# Designing an antibody against UPF0235 protein GXY50_01220

The target is UPF0235 protein GXY50_01220 from a Syntrophomonadaceae bacterium, possibly one domain of it.

Target sequence: MAVSVWQDGICLEIKVQPRSSRNKLVGNQQGIWKVKLTAPPVDGEANQALVSFLADIFGVSKQSVKILRGDTSKLKLVGIHGVSPGQAAEVLENLSGKK

Starting antibody Fv: VH: QVQLQQSGADLVRPGASVKLSCTASGFTIGDVRLHWVKQRPEQGLEWIGRIEPADGETKYAPKFQDKATLTADTSSNTAYLQLSSLTSEDTAVYYCGRFGINSSWGQGTTLTVSS VL: DIVMTQSQKLMSTSVGDRVSITCKASQIVDNFLAWYQQKPGQSPKPLIYLASLRHTGVPDRFTGSGSGTDFTLTINNVQSDDLADYFCLQRIQFPATFGAGTKLELK

A model of the two together, with the target as the first chain:
């Protein structure tokens, strides 16, 4: 599943492409969401940019967005509190161009 | 029921400062981002800035950088907009709100700056 | 700053009509476009987020469409309760910016 239930929210598997021209949710491939970020490929900066981007998308605080696994990897598991799985799926499909 | 309750209308003199409040119920402000918006009939809606109440991080529109200060107190579940060096151009209705999926807006605070 | 242009300032309509309100961004905003309704003396009411997703409680006669730079809010079967100002908002980049609004009134 592209969006999984995790605690009181969701979790997502995300592959980050840093040093892009803009922040964008590009699509999903085999259950992995691809996210382009303008931030450089330094993991701390890319992680902060990812957290802020997802927080903006879902209208939550940065503290509600947690990198659960892959802090130093382009492939990350990210948990998000305060978002229902149904709403999250709808938002992500919208941003990826499926709607 | 989610609500953002803003402070009441205020009448102030030019040159003074004012601090407007926005208190949340039904959710914790530390879990969200809060935005402030100014509305005047001739100028429409203008985004002032946003605050992350959990850590106090702010972003401002350039025209409000030296006019507005956003703060928050998570223990009282209240966000604040302080406006300094008031002029007649600051006469407006000011809203606090959340954007995105869980968008909600306060009822607005009317500020009148008059001698 | 991204300029949001609503080319129609005032639109006259009748109950039962279909109305389309447009909003054009000066730069690509992807789907980070929202629509708000505002009635006199009230705060803005959220209608649409992410260009096309309706907020909870918004009737399905309100439809958002478009992406990139060109966006449309369509109101089918206009009701008297729909007479209001309508604003678009982009939030892809700071500062977030609003359109100047489109007022919908009865003929």
């Amino acid at each position: 599943m592209a969006v999984s239930v995790w605690q009181d929210g969701i979790c997502l598997e995300i592959k980050v492409q840093p040093r892009s021209s803009r922040n964008k949710l590009v699509g999903n491939q085999q259950g992995i969401w691809k996210v382009k970020l303008t931030a450089p490929p330094v993991d701390g900066e890319a992680n902060q940019a990812l957290v802020s981007f997802l927080a903006d998308i879902f209208g939550v605080s940065k503290q509600s967005v947690k990198i659960l696994r892959g802090d130093t990897s382009k492939l990350k598991l990210v948990g998000i509190h305060g978002v229902s799985p149904g709403q999250a799926a709808e938002v992500l499909e919208n941003l990826s161009g499926k709607k | 029921q989610v609500q953002l309750q803003q402070s009441g209308a205020d009448l102030v003199r030019p040159g003074a400062s004012v601090k407007l409040s926005c208190t949340a119920s039904g959710f914790t402000i530390g879990d969200v981002r809060l935005h402030w918006v100014k509305q005047r009939p001739e100028q429409g809606l203008e985004w002032i800035g946003r605050i992350e109440p959990a850590d106090g991080e702010t972003k401002y529109a350039p025209k409000f950088q030296d006019k507005a200060t956003l703060t928050a107190d998570t223990s009282s579940n209240t966000a604040y907009l302080q406006l300094s060096s008031l002029t007649s151009e600051d006469t407006a209705v000011y809203y606090c709100g959340r954007f995105g999926i869980n968008s909600s807006w306060g009822q607005g605070t009317t500020l009148t700056v008059s001698s | 700053d991204i300029v949001m242009t609503q080319s129609q300032k005032l639109m006259s309509t009748s109950v039962g009509d279909r109305v389309s309100i447009t909003c054009k961004a000066s730069q690509i905003v992807d789907n980070f476009l929202a629509w708000y309704q505002q009635k006199p003396g009230q705060s803005p009411k959220p209608l649409i987020y992410l260009a096309s997703l309706r907020h909870t409680g918004v009737p399905d006669r309100f439809t958002g469409s478009g992406s990139g730079t060109d966006f449309t809010l369509t109101i089918n079967n206009v009701q008297s309760d729909d007479l209001a100002d309508y604003f678009c908002l982009q939030r892809i980049q700071f500062p977030a910016t609003f359109g100047a609004g489109t007022k919908l009134e009865l003929k």

The site spans helical residues within F53–S64 and Q87–L95, plus loop residues R22, G59–S61, G82 and V83. H: and L: mark the antibody's heavy and light chains, numbered sequentially; target residues have no prefix. All structures and outcomes here are computed, not measured. Each step is compared with the parent sequence, the best design so far.

## Step 1

What does H:R33→Q + H:S103→D do?

Predicted binding is unchanged. In CDR-H1, glutamine replaces arginine's salt bridge to D56 with a hydrogen bond and releases S52. H:R50 also loses its bridge to D56, while H:E52 gains one to K62, perhaps compensating. Position H:103 makes no stable contact either way.

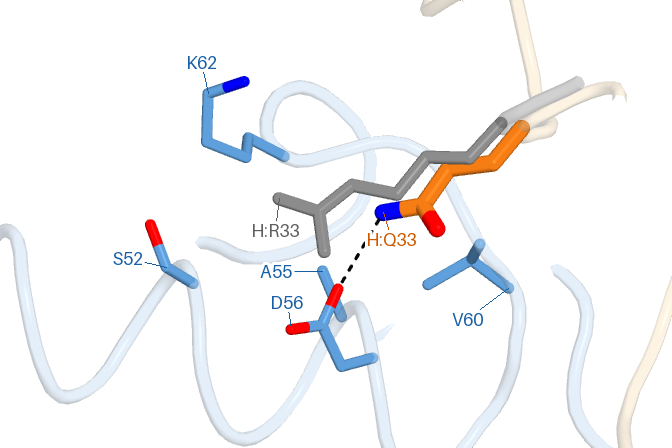
H:R33→Q near S52 and D56, with the old side chain gray, the new one orange and target residues blue. Each close-up shows one of several predicted models, with close polar atoms joined by dashes; some don't hold up in repeat predictions, and the text doesn't count them.

## Step 2

How does H:D31→E + H:F99→K + L:N31→Q fare?

It reduces predicted binding. H:E31 preserves the backbone bonds to S61, and H:99 only grazes G59 before and after. The longer L:Q31 keeps a hydrogen bond to N94's backbone but loses the one to its side chain, a possible cause. H:G30 also releases Q63.

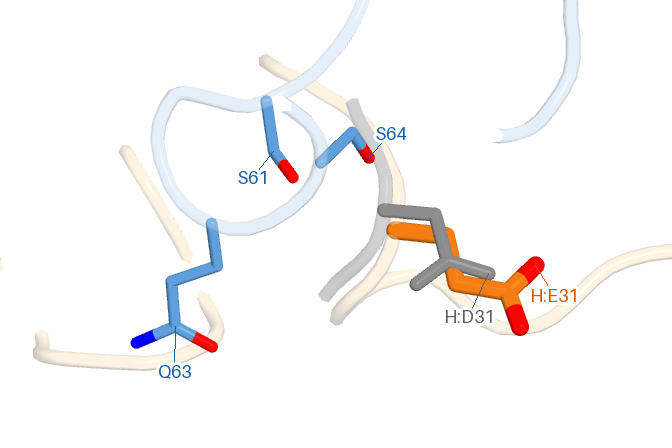
H:D31→E beside S61, Q63 and S64.

## Step 3

What follows from H:E52→Q + H:D55→H?

Predicted binding is greatly reduced, and the antibody cannot be placed reliably. In the parent, CDR-H2's H:E52 lies against S61 and K62, bonding to the lysine's backbone, while H:D55 pairs with its charge. Removing both acids probably undermines this grip.

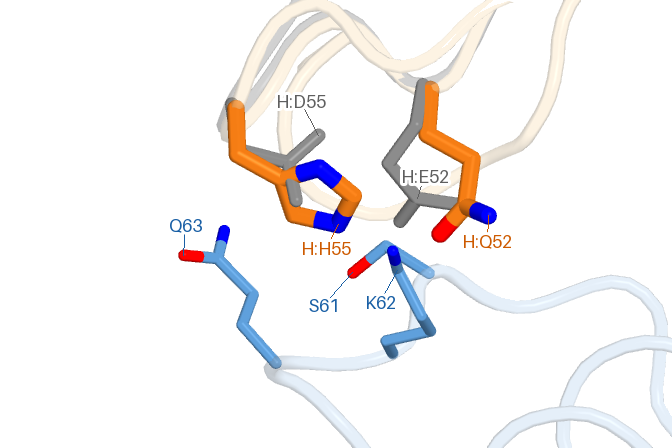
H:E52→Q + H:D55→H overlaid on the earlier pose, near S61, K62 and Q63.

## Step 4

What about L:D30→N + L:N31→T, in CDR-L1?

Again, predicted binding is greatly reduced. Neutral L:N30 loses the salt bridge to R22, and threonine merely brushes N94, where asparagine made hydrogen bonds. Heavy-chain bridges to D56 and K62 also disappear, so the damage may extend beyond this loop.

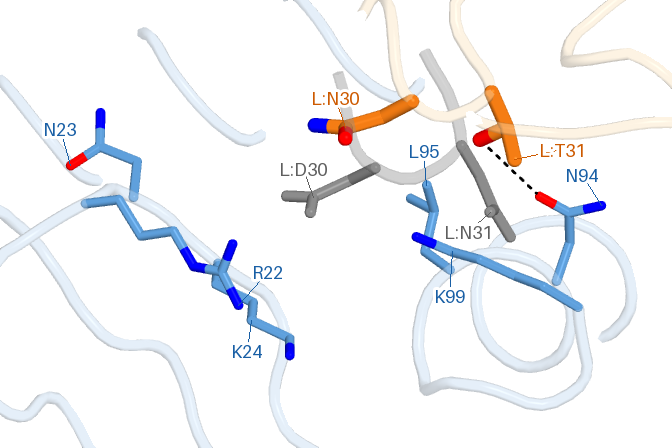
L:D30→N + L:N31→T near R22, N94 and L95.

## Step 5

How does the design respond to H:R33→Y + L:S52→D?

Predicted binding is sharply reduced, with no trustworthy pose. The original residues engaged S52 and D56, and N94, respectively. Glutamine was tolerated at H:33, so tyrosine's bulk or the new charge near N94 is a likelier cause than losing arginine.

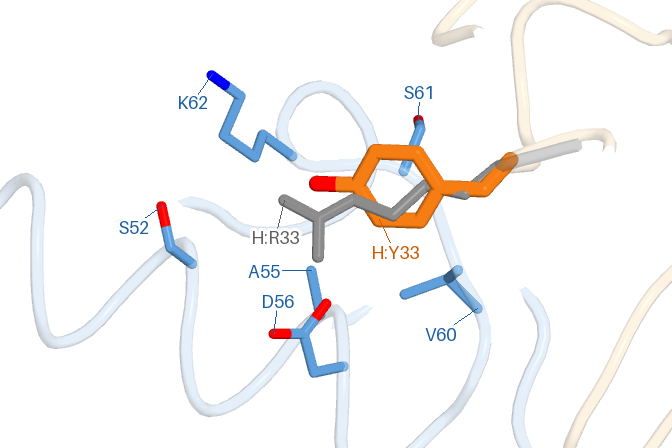
H:R33→Y near S52, D56 and V60.

## Step 6

What happens with H:R33→Q + H:G100→M + L:F32→Y?

Predicted binding is improved, and this becomes the parent sequence. H:Q33 hydrogen-bonds to D56 and V60's backbone, and H:E52 gains a salt bridge to K62. L:Y32 covers I57 and L95 as phenylalanine did. In CDR-H3, methionine rests against I57 and G59, where glycine made no lasting contact. That added nonpolar packing plausibly helps, though no mutation is isolated.

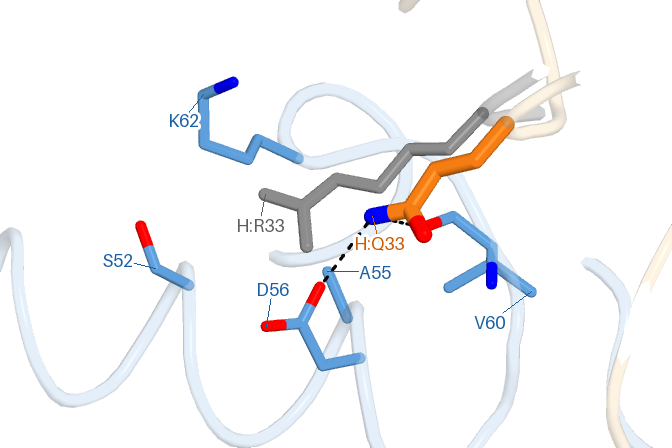
H:R33→Q near S52, D56 and V60.

## Step 7

What is the effect of H:E57→Q + L:L50→Y?

Predicted binding stays unchanged. H:Q57 trades the K62 salt bridge for a hydrogen bond. In CDR-L2, tyrosine keeps leucine's contacts with V91, N94 and L95, and adds packing and a hydrogen bond at I57. H:M100 shifts from I57 to F58. Gains and losses may cancel.

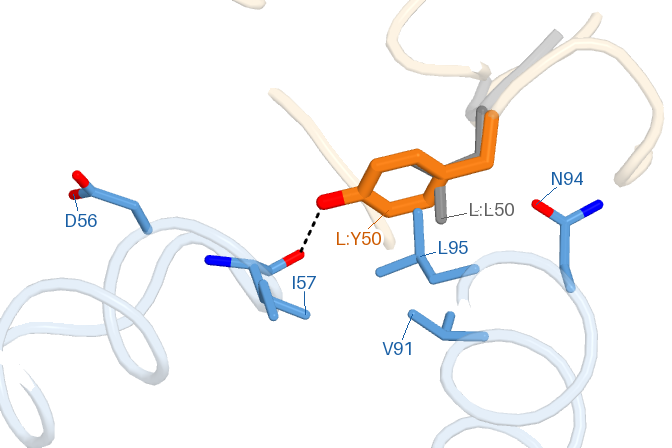
L:L50→Y among I57, V91, N94 and L95.

## Step 8

Where does L:D30→H + L:L53→R lead?

To greatly reduced predicted binding and a shifted pose. Histidine gives up the R22 bridge. Arginine forms one with E90 but loses leucine's packing against N94. H:M100 leaves I57 and G59, and H:I101 leaves V91, suggesting that new charge pairs cannot make up for disrupted packing.

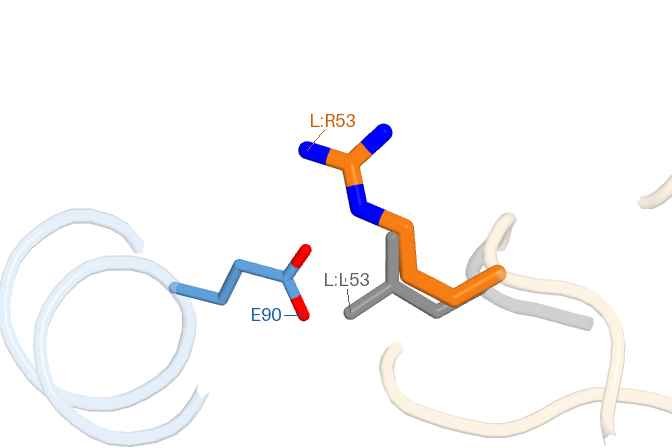
L:L53→R beside E90, with the old binder overlaid on the new pose.

## Step 9

How does H:D31→G + H:I101→V compare?

Predicted binding is improved, giving a new parent sequence. Glycine keeps the backbone bond to S61 and adds one to S64, while H:Q33 gains backbone bonding and packing with G59. Valine retains Q87 but loses isoleucine's packing against F58 and V91. The smaller residues may let CDR-H1 settle closer.

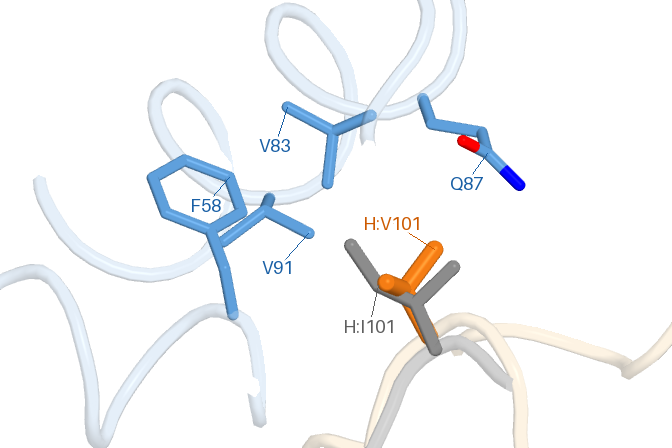
H:I101→V near F58, Q87 and V91.

## Step 10

What comes of L:Y32→F + L:Y49→D + L:L50→G?

Predicted binding is unchanged. Phenylalanine reaches F53 and I57 as well as L95. Framework position L:49 loses only glancing contacts, but glycine gives up leucine's packing on V91, N94 and L95. L:N31 and L:L53 gain packing there, perhaps compensating, although L:N31's bond to the N94 side chain and H:D55's bridge to K62 are lost.

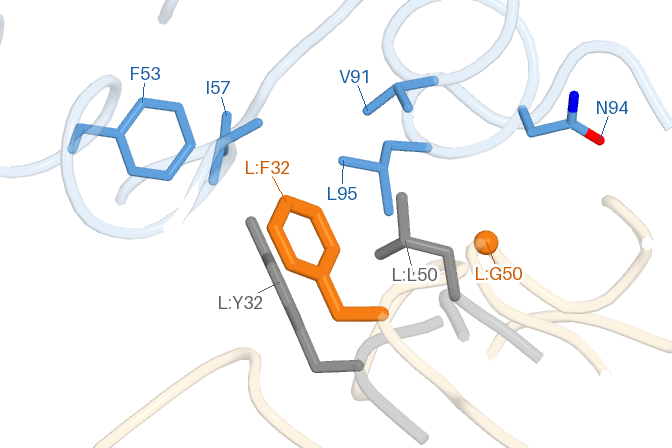
L:Y32→F + L:L50→G near F53, I57, V91, N94 and L95.

## Step 11

What does H:G31→N + H:M100→I + H:N102→H change?

Predicted binding is reduced. H:N31 loses the S64 bond, and branched H:I100 contacts I57 and F58 instead of I57 and G59. H:H102 keeps asparagine's hydrogen bond to G82's backbone but not to Q87. Any of these could contribute.

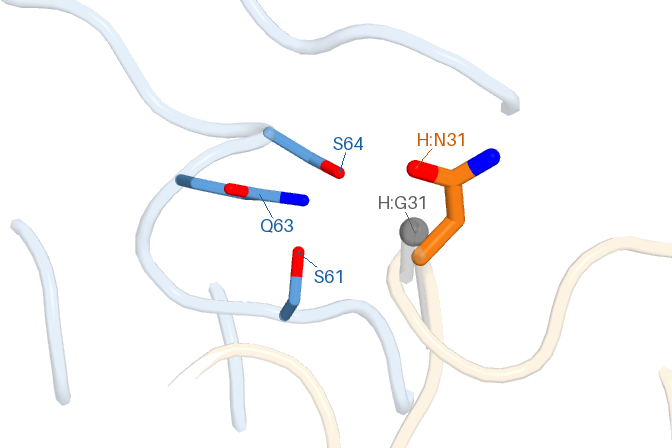
H:G31→N beside S61, Q63 and S64.

## Step 12

And H:G30→A + L:L53→T?

These leave predicted binding unchanged. Alanine keeps the backbone bond to S61 and adds one to Q63. Threonine exchanges leucine's packing against E90 and N94 for a hydrogen bond to N94, so a small polar residue appears acceptable here.

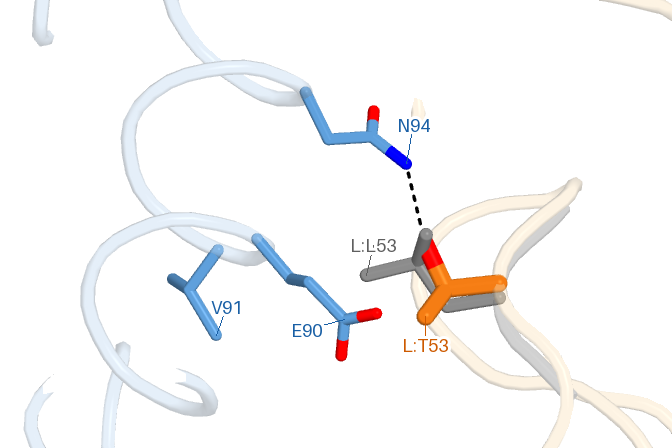
L:L53→T near E90, V91 and N94.

## Step 13

What results from H:T58→I + L:R91→S?

Predicted binding is improved, and the variant becomes the parent sequence. Position H:58 has no stable target contact before or after. In CDR-L3, serine loses arginine's hydrogen bond to D56's backbone. H:M100 gains packing against F58, but the contacts do not clearly explain the improvement.

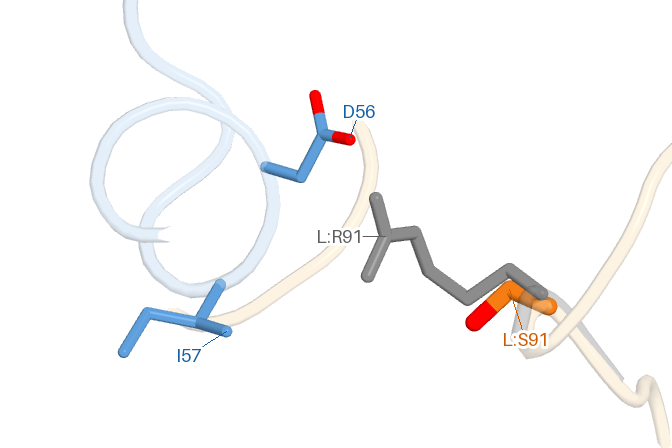
L:R91→S near D56 and I57.

## Step 14

How does H:V32→I + H:N102→T perform?

Predicted binding is reduced. Either residue at H:32 only skims G59–S61. Threonine loses asparagine's hydrogen bonds to G82 and Q87, and H:M100 releases F58. Together with step 11, this suggests that asparagine's amide suits H:102.

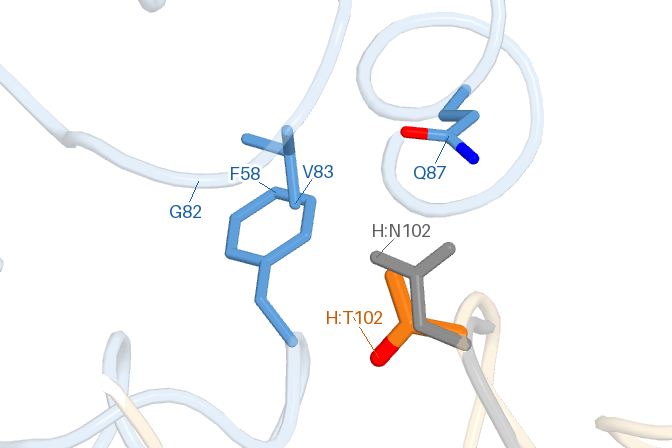
H:N102→T near F58, G82 and Q87.

## Step 15

What happens with H:E57→A + L:D30→G?

Predicted binding is unchanged, although H:57 loses its salt bridge to K62 and L:30 its bridge to R22. Both seem dispensable, so losing the R22 bridge probably does not explain steps 4 and 8 by itself.

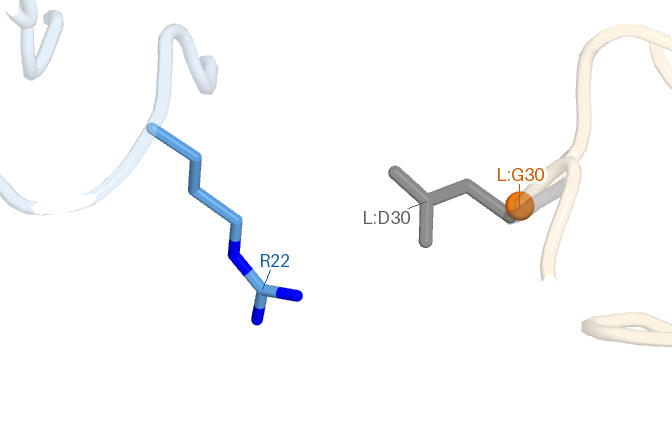
L:D30→G near R22.

## The resulting design

The best design comes from step 13 and carries H:D31→G + H:R33→Q + H:T58→I + H:G100→M + H:I101→V + L:F32→Y + L:R91→S. Its predicted binding is greatly improved over the start, with a confidently modelled interface.

Final sequence: VH: QVQLQQSGADLVRPGASVKLSCTASGFTIGGVQLHWVKQRPEQGLEWIGRIEPADGEIKYAPKFQDKATLTADTSSNTAYLQLSSLTSEDTAVYYCGRFMVNSSWGQGTTLTVSS VL: DIVMTQSQKLMSTSVGDRVSITCKASQIVDNYLAWYQQKPGQSPKPLIYLASLRHTGVPDRFTGSGSGTDFTLTINNVQSDDLADYFCLQSIQFPATFGAGTKLELK

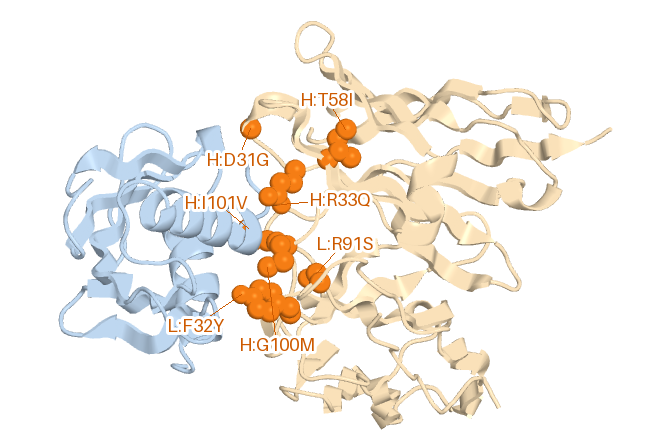
The final complex, with the target pale blue, the binder pale orange and changed side chains as orange spheres.

## What this target wants

Along D56–S64, the predictions favor small residues at H:30 and H:31 bonding through their backbones, glutamine at H:33 reaching D56, G59 and V60, and acids at H:52 and H:55 facing K62.

They favor nonpolar cover for I57, F58, V91 and L95, from methionine at H:100, valine at H:101 and an aromatic at L:32. Asparagine suits H:102, against G82 and Q87, and L:31, which joins L:S52 in bonding to N94. Position L:50 tolerates varied sizes, and the charges at H:57 and L:30 appear optional.

The predictions disfavor neutralizing H:52 and H:55 together or replacing either asparagine. Tyrosine at H:33, aspartate at L:52, arginine at L:53 and histidine or asparagine at L:30 also warrant caution, though each was tried only alongside another mutation.